Researcher: A glutamate sits beside a cluster of phenylalanines on the target, a bacterial HigA family antitoxin, and our nanobody is modelled against that patch.

The target sequence is: MSKRERVPVLPGEVLFSEFMEPFGLSQNALGRAIKVPPIRIHEIVRGKRALTPDTALRLSKFFCTTAEFWLGLQTGYDLGVAKNGLGVVLDDIKPLPGAVERLKKGVPSAHANDGTDVASHRRLKSKQAA

The starting nanobody is: QVQLQESGGGLVQAGGSLRLSCAASGRSLSEFSMAWFRQTPGKEREFVAAISRLYGPTLYADSVKGRLTISRGNAKNTVSLQMNVLKPDDTAVYYCAALEKGRSGKYQYWGQGTQVTVSS

The two are predicted to dock like this:
Amino acid sequence: MSKRERVPVLPGEVLFSEFMEPFGLSQNALGRAIKVPPIRIHEIVRGKRALTPDTALRLSKFFCTTAEFWLGLQTGYDLGVAKNGLGVVLDDIKPLPGAVERLKKGVPSAHANDGTDVASHRRLKSKQAA
Amino acid sequence: QVQLQESGGGLVQAGGSLRLSCAASGRSLSEFSMAWFRQTPGKEREFVAAISRLYGPTLYADSVKGRLTISRGNAKNTVSLQMNVLKPDDTAVYYCAALEKGRSGKYQYWGQGTQVTVSS
Repeated sequence: MSKRERVPVLPGEVLFSEFMEPFGLSQNALGRAIKVPPIRIHEIVRGKRALTPDTALRLSKFFCTTAEFWLGLQTGYDLGVAKNGLGVVLDDIKPLPGAVERLKKGVPSAHANDGTDVASHRRLKSKQAA
Repeated sequence: QVQLQESGGGLVQAGGSLRLSCAASGRSLSEFSMAWFRQTPGKEREFVAAISRLYGPTLYADSVKGRLTISRGNAKNTVSLQMNVLKPDDTAVYYCAALEKGRSGKYQYWGQGTQVTVSS
């Protein structure tokens, strides 16, 4: 597992650097395209606003991803932040006797069906032309 | 700081296929978003396809949708353009370009180009 996956990555950084910059897509243009005020995009990109299910659905339509891709990024970020803030508190929580066996009995983990479905990235509608 | 070299161009009949490759030296292509552009004499370079740095979303010009596919070969430090069902209008010099994160959509590094000629 790459060490980079353990650092909290802002969903807005991924949106900006992977979905907007390479295609010359401005925050204003994206806001218009997914029918949200541009300030929402700006705040998500800067990390001042969470990427909600509403935004995830809109982005998934526009960028031909799953909504789960976007929510997975947000969840990974939120877990990273929470782990950093909770560290010693978690050490004091003891597992329920036998819990490991219960978790192994097919309960879906957060990773089993997350939004990182790369097959949905084959095509984007954003424009590069003026 | 990164040098790009295209290959795989040539002469092909309409309806045929070619696979272009862009190899990088000096730096890993995993640091860049990558794109292909094309140019005919006397015209501006035309965007063809792009693939983002990390998660691999792709974008295609309308004129090539469904026929061309951009992909990465990170193990070989390459990006490729699979070109199918080629048309005479696809005749051009094809350029590979790289964009560093944070550079606001202006591709900074360019290859020398490879000629693709599609005959009727």

How do they meet?

Modeller: Every structure and binding effect here is computed rather than measured. Numbering runs sequentially along each chain, with no antibody scheme. The glutamate is target E18, in a largely helical site, and the binder's CDR2 surrounds it with residues 52 to 55. Binder P57 and L59 rest on target F19 and F23, while CDR1 and CDR3 meet target P22 and its surroundings.

Researcher: How would you tag the binder mutation S52T: better, worse or tie?

Modeller: Worse, by prediction. S52 lies against target E18 and hydrogen-bonds to it, whereas the variant has no reliable placement. Threonine keeps the hydroxyl, so its extra methyl may crowd a tight spot.

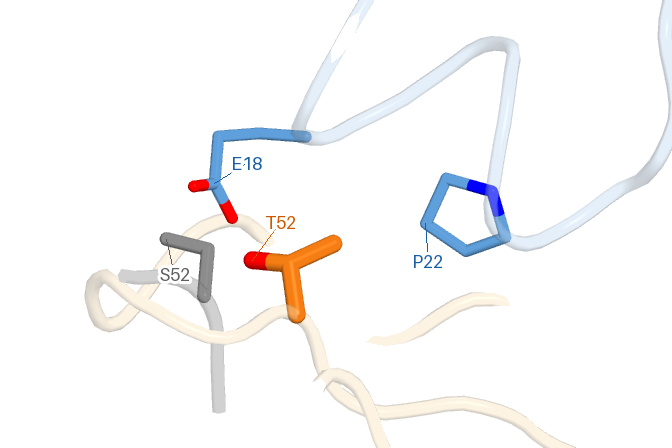
S52T beside target E18 and P22, with the old side chain gray, the new one orange and target residues blue. Here and below, any dashes link polar atoms that lie close in one sampled model; the text counts only contacts that most of the models share.

Researcher: Should L54V go into affinity maturation?

Modeller: It is optional, since predicted binding is about the same. The pose shifts, but valine keeps leucine's packing and backbone hydrogen bond with target E18. A shorter nonpolar side chain apparently suffices. We keep leucine.

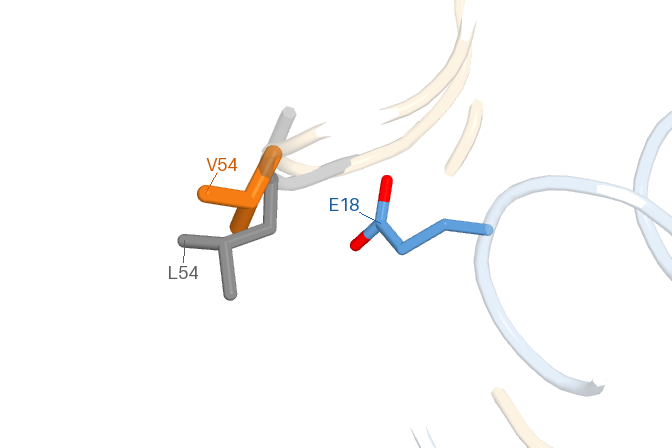
L54V beside target E18.

Researcher: Does Y55F make a better or a worse binder?

Modeller: Neither; it is predicted to stay comparable. Both rings touch target V14, E18 and F69, though phenylalanine gives up L73 and the backbone hydrogen bond to E18. As the pose shifts, binder Y107 gains packing against target P22 and binder K101 loses it against E13. The hydroxyl seems dispensable, but we leave Y55 unchanged.

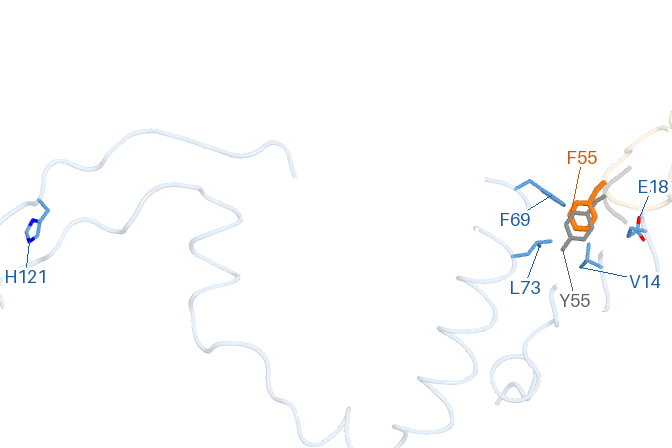
Y55F with target V14, E18, F69 and L73.

Researcher: What label does R53K+L59I get?

Modeller: Worse, in the model, with no dependable pose. R53 makes a salt bridge and a backbone hydrogen bond to target E18, and L59 leans on target F23. Charge and hydrophobicity are preserved, so shape may matter at either position.

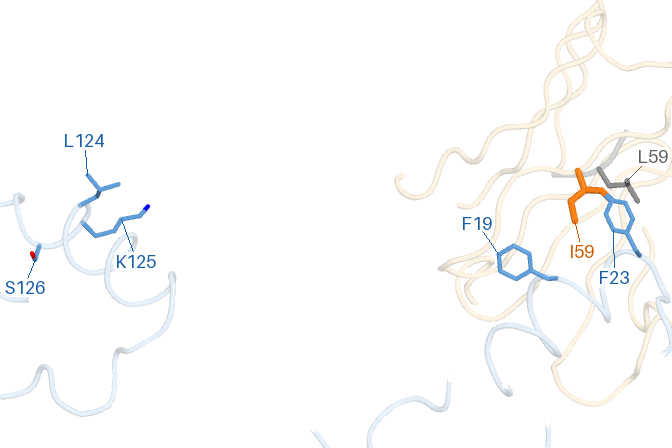
L59I near target F19 and F23.

Researcher: Is S33Y+T58A worth carrying forward?

Modeller: No; it is predicted to undermine binding, and the complex becomes uncertain. S33 in CDR1 sits against target P22, where tyrosine may not fit. T58 only grazes target F23, although its mutation could contribute.

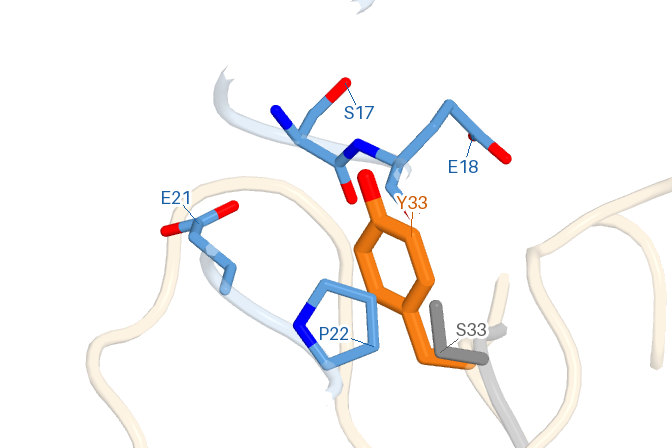
S33Y laid onto the earlier pose, near target E18, E21 and P22.

Researcher: Which way does L54K+K106S move the binder?

Modeller: Toward weaker predicted binding, without a settled pose. Lysine might seem suited to target E18, but it replaces a nonpolar side chain lying against that residue. K106 in CDR3 has no stable target contact, yet its effect cannot be separated out.

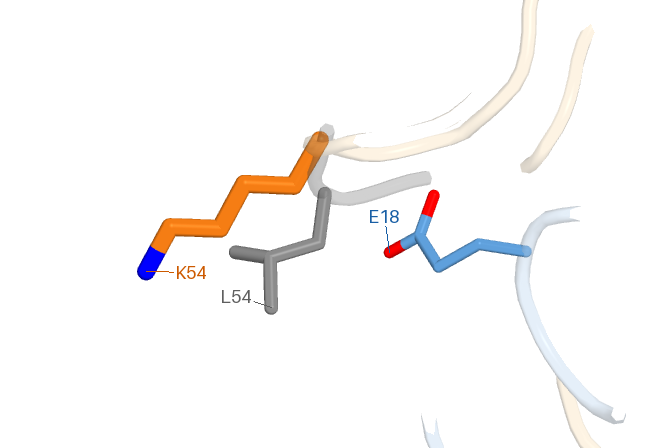
L54K beside target E18.

Researcher: Better, worse or tie for L59I+K101D?

Modeller: Worse, as computed, with no trustworthy placement. K101 in CDR3 touches target S17 and forms a salt bridge with E13, which aspartate would be expected to repel. L59I also alters the contact with target F23, so either mutation could be responsible.

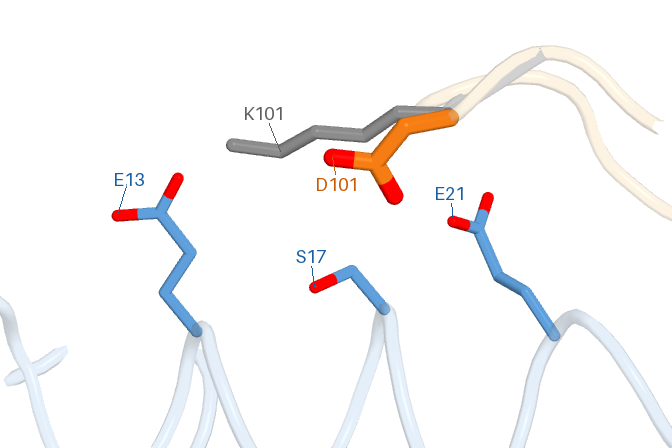
K101D laid onto the earlier pose, near target E13, S17 and E21.

Researcher: Should we take S33F forward?

Modeller: No; it looks harmful to predicted binding, and no clear pose emerges. This mutation stands alone, strengthening the inference that serine's place against target P22 is too small for an aromatic ring.

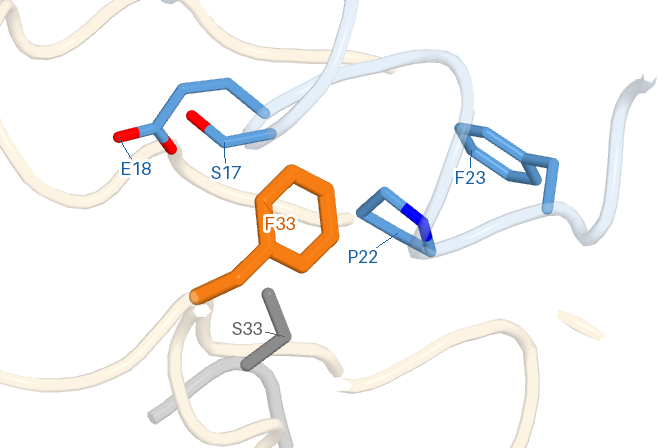
S33F near target S17, E18, P22 and F23.

Researcher: Is the binder better or worse with S52F+T58A?

Modeller: Worse, the prediction says, and its placement is unresolved. Phenylalanine removes the hydroxyl that bonds to target E18 and adds bulk. That fits the crowding suggested by S52T, though T58A, at the edge of target F23, is untested alone.

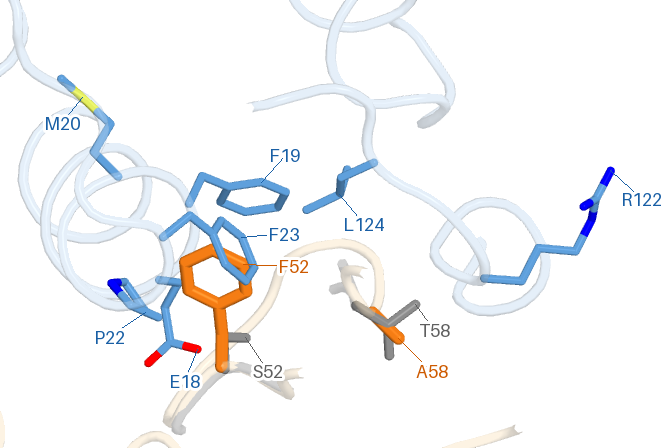
S52F+T58A laid onto the earlier pose, near target E18, F19, P22 and F23.

Researcher: How do you classify R53P+G105W?

Modeller: As worse in the model, with no convincing pose. Proline has neither the charge nor the backbone NH that arginine can offer target E18. Tryptophan also puts a large ring where a CDR3 glycine just brushes target E21. Either could disrupt the fit.

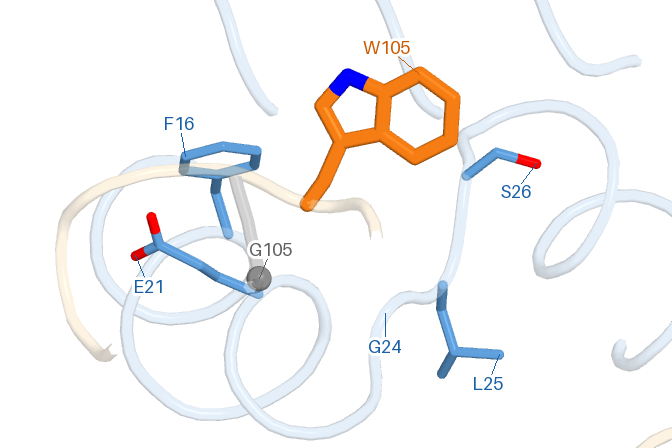
G105W near target F16, E21 and L25.

Researcher: Does P57A belong in the maturation round?

Modeller: Yes; it is predicted to boost binding greatly and becomes the best design so far. Proline touches target F19, while alanine reaches both F19 and F23. Removing the proline ring may let CDR2 settle onto these aromatics. The gain comes despite binder R53 losing both bonds to target E18, and binder K101 its packing against E13.

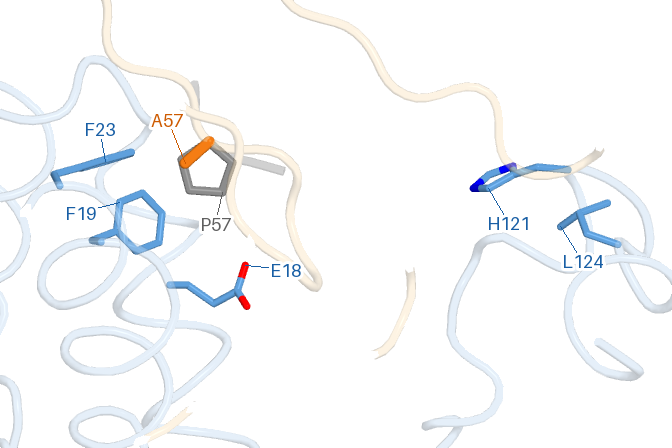
P57A near target E18, F19 and F23.

Researcher: With A57 in place, does Y55E+L99F help or hurt?

Modeller: It helps, by prediction, giving a new best design so far. The pose shifts: position 55 leaves target V14 and E18, and the glutamate lies against target T65 and F69, presumably through its nonpolar stem. F99 in CDR3 keeps leucine's contacts with target E21 and P22.

Binder S52 trades target E18 for F19 and F23, and binder L54 loses its backbone bond to E18, while R53 regains its salt bridge. CDR2 seems to rely more on the aromatic patch, but neither mutation can take sole credit.

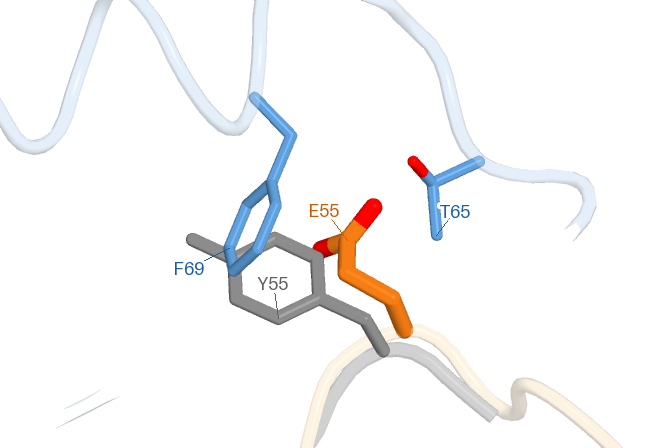
Y55E near target T65 and F69, with the old binder laid onto the new pose.

Researcher: What is your tag for L59Y+S104G?

Modeller: Better, as modelled, so this is now the best design so far. Leucine touches only target F23, whereas tyrosine also reaches L25 and F62. That wider hydrophobic contact is a plausible cause. Position 104 makes no lasting contact before or after, though glycine could help by loosening CDR3.

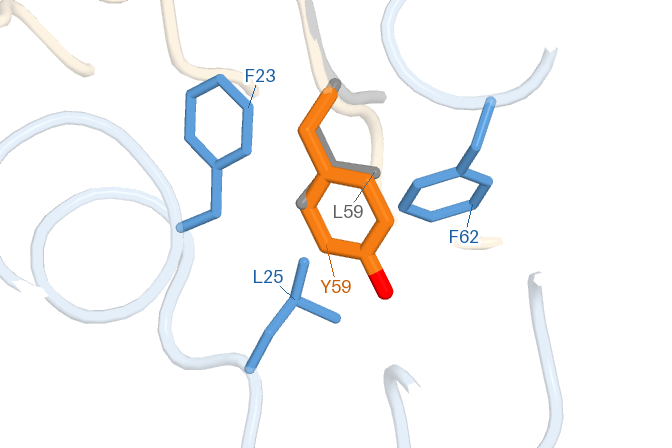
L59Y with target F23, L25 and F62.

Researcher: Should E55F+Y59L go forward?

Modeller: No; predicted binding drops sharply. Leucine gives up target L25 and F62, while F55 leaves target F19 and T65 for V14 and E18, keeping F69. The pose shifts, restoring hydrogen bonds from CDR2 to E18, but binder S52 and L54 come off F19. Those bonds apparently do not make up for the lost packing.

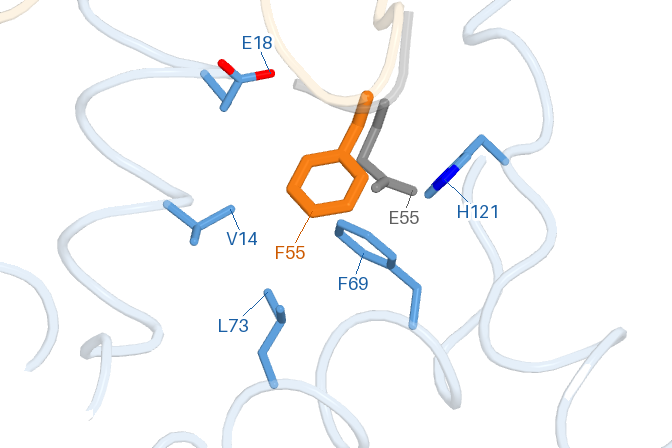
E55F near target V14, E18 and F69, with the old binder laid onto the new pose.

Researcher: Does R53H give a stronger or a weaker binder?

Modeller: A much weaker one, by prediction, with no reliable pose. Histidine is shorter than arginine and mostly neutral, so it probably cannot sustain the salt bridge to target E18. The earlier P57A design manages without that bridge, so its importance may depend on the pose.

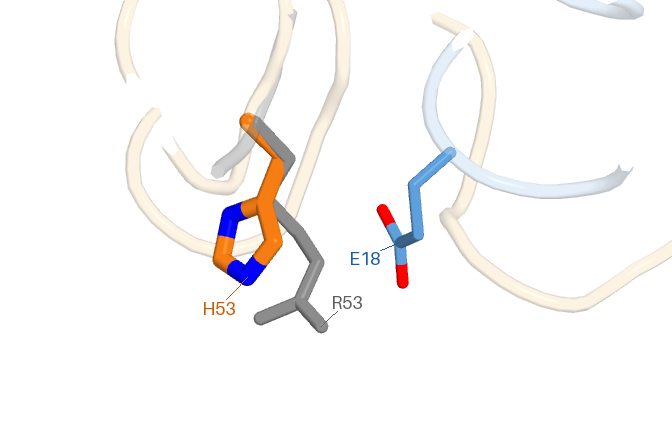
R53H laid onto the earlier pose, beside target E18.

Researcher: Where does A57P+F99R fall: better, worse or tie?

Modeller: Far worse in the model, and the placement is uncertain. A57 now nestles among target F19, F23 and F63, where proline may fit poorly, consistent with P57A. Arginine also replaces a ring resting on target E21 and P22, so the blame may be shared.

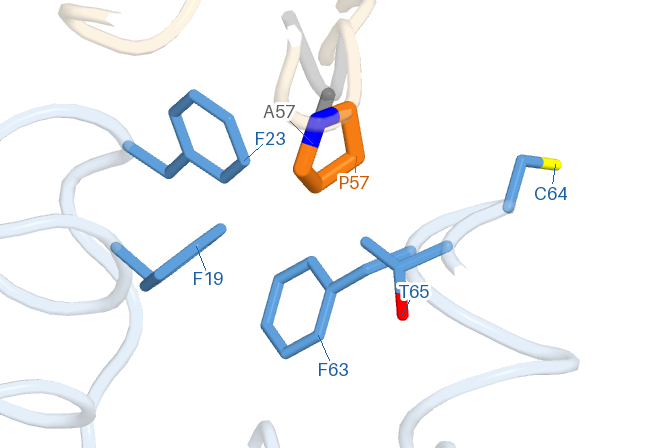
A57P laid onto the earlier pose, near target F19, F23 and F63.

Researcher: Would you advance E55Y+Y59L?

Modeller: No; it is expected to weaken binding greatly. Y55 returns to target V14 and E18, and L59 touches only F23. In the shifted pose, binder K101 bridges to target E13 and binder G102 hydrogen-bonds to E21, but binder S52 and L54 again lose F19. Both designs that restore a ring at 55 also remove Y59, so the two effects remain entangled.

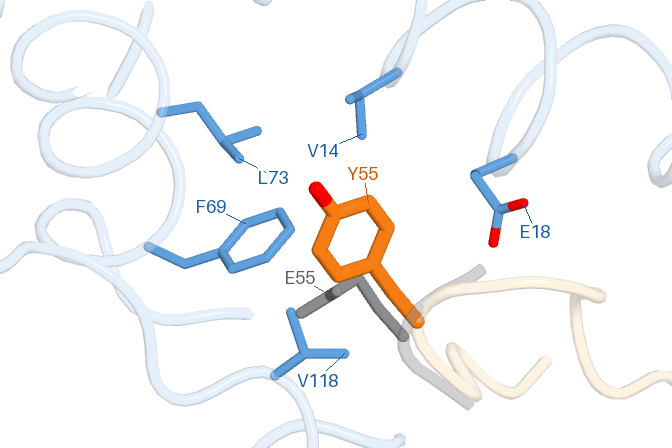
E55Y near target V14, E18 and F69, with the old binder laid onto the new pose.

Researcher: Does L54F+E55D improve or weaken the binder?

Modeller: It weakens predicted binding severely, leaving no credible pose. L54 now fits against target E18, F19 and F69, where phenylalanine may be too bulky. Aspartate keeps the charge of E55 but shortens the side chain lying along target F19, T65 and F69. Either could explain the loss.

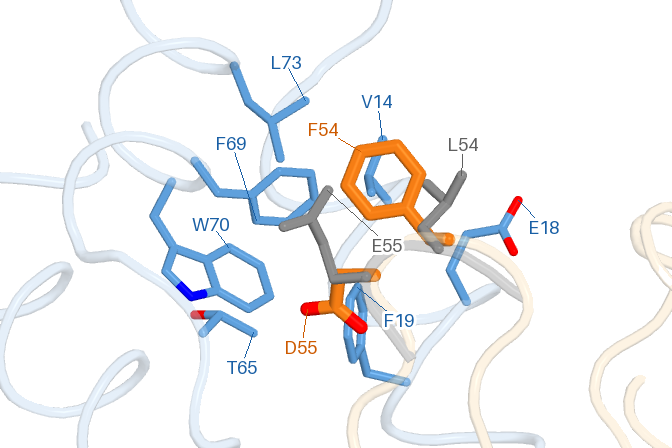
L54F+E55D laid onto the earlier pose, near target E18, F19, T65 and F69.

Researcher: Which design is best overall?

Modeller: The one carrying Y55E+P57A+L59Y+L99F+S104G. It has a confidently modelled interface and is predicted to bind far better than the start.

Its sequence is: QVQLQESGGGLVQAGGSLRLSCAASGRSLSEFSMAWFRQTPGKEREFVAAISRLEGATYYADSVKGRLTISRGNAKNTVSLQMNVLKPDDTAVYYCAAFEKGRGGKYQYWGQGTQVTVSS

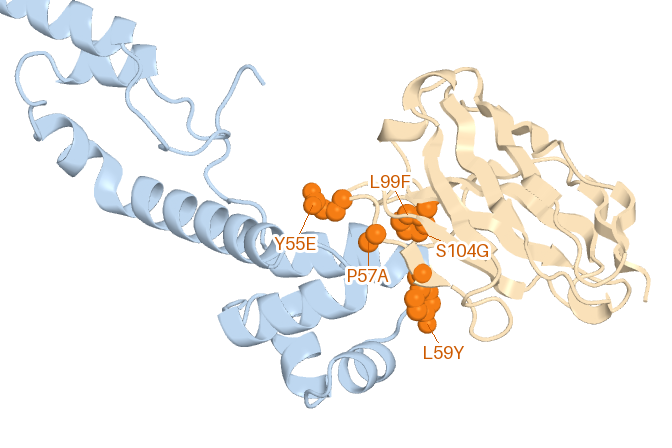
The final complex, with the target pale blue, the binder pale orange and side chains that differ from the start as orange spheres.

Researcher: What does this target want from a binder?

Modeller: The predictions favor a CDR2 that fits closely over target F19, F23, F62, F63 and F69. On the binder, that means a small alanine at 57, the clearest single gain, with serine at 52 and a modest nonpolar side chain at 54. They also favor glutamate at 55, tyrosine at 59 and phenylalanine at 99, though each arrives with another mutation.

At the edge of that patch, the best design sets binder R53 and K101 against target E18, and S33, F99 and Y107 against target P22. The predictions discourage aromatic rings at 33, larger residues at 52, replacing R53, restoring proline at 57, and trading aromatic packing for extra hydrogen bonds to E18.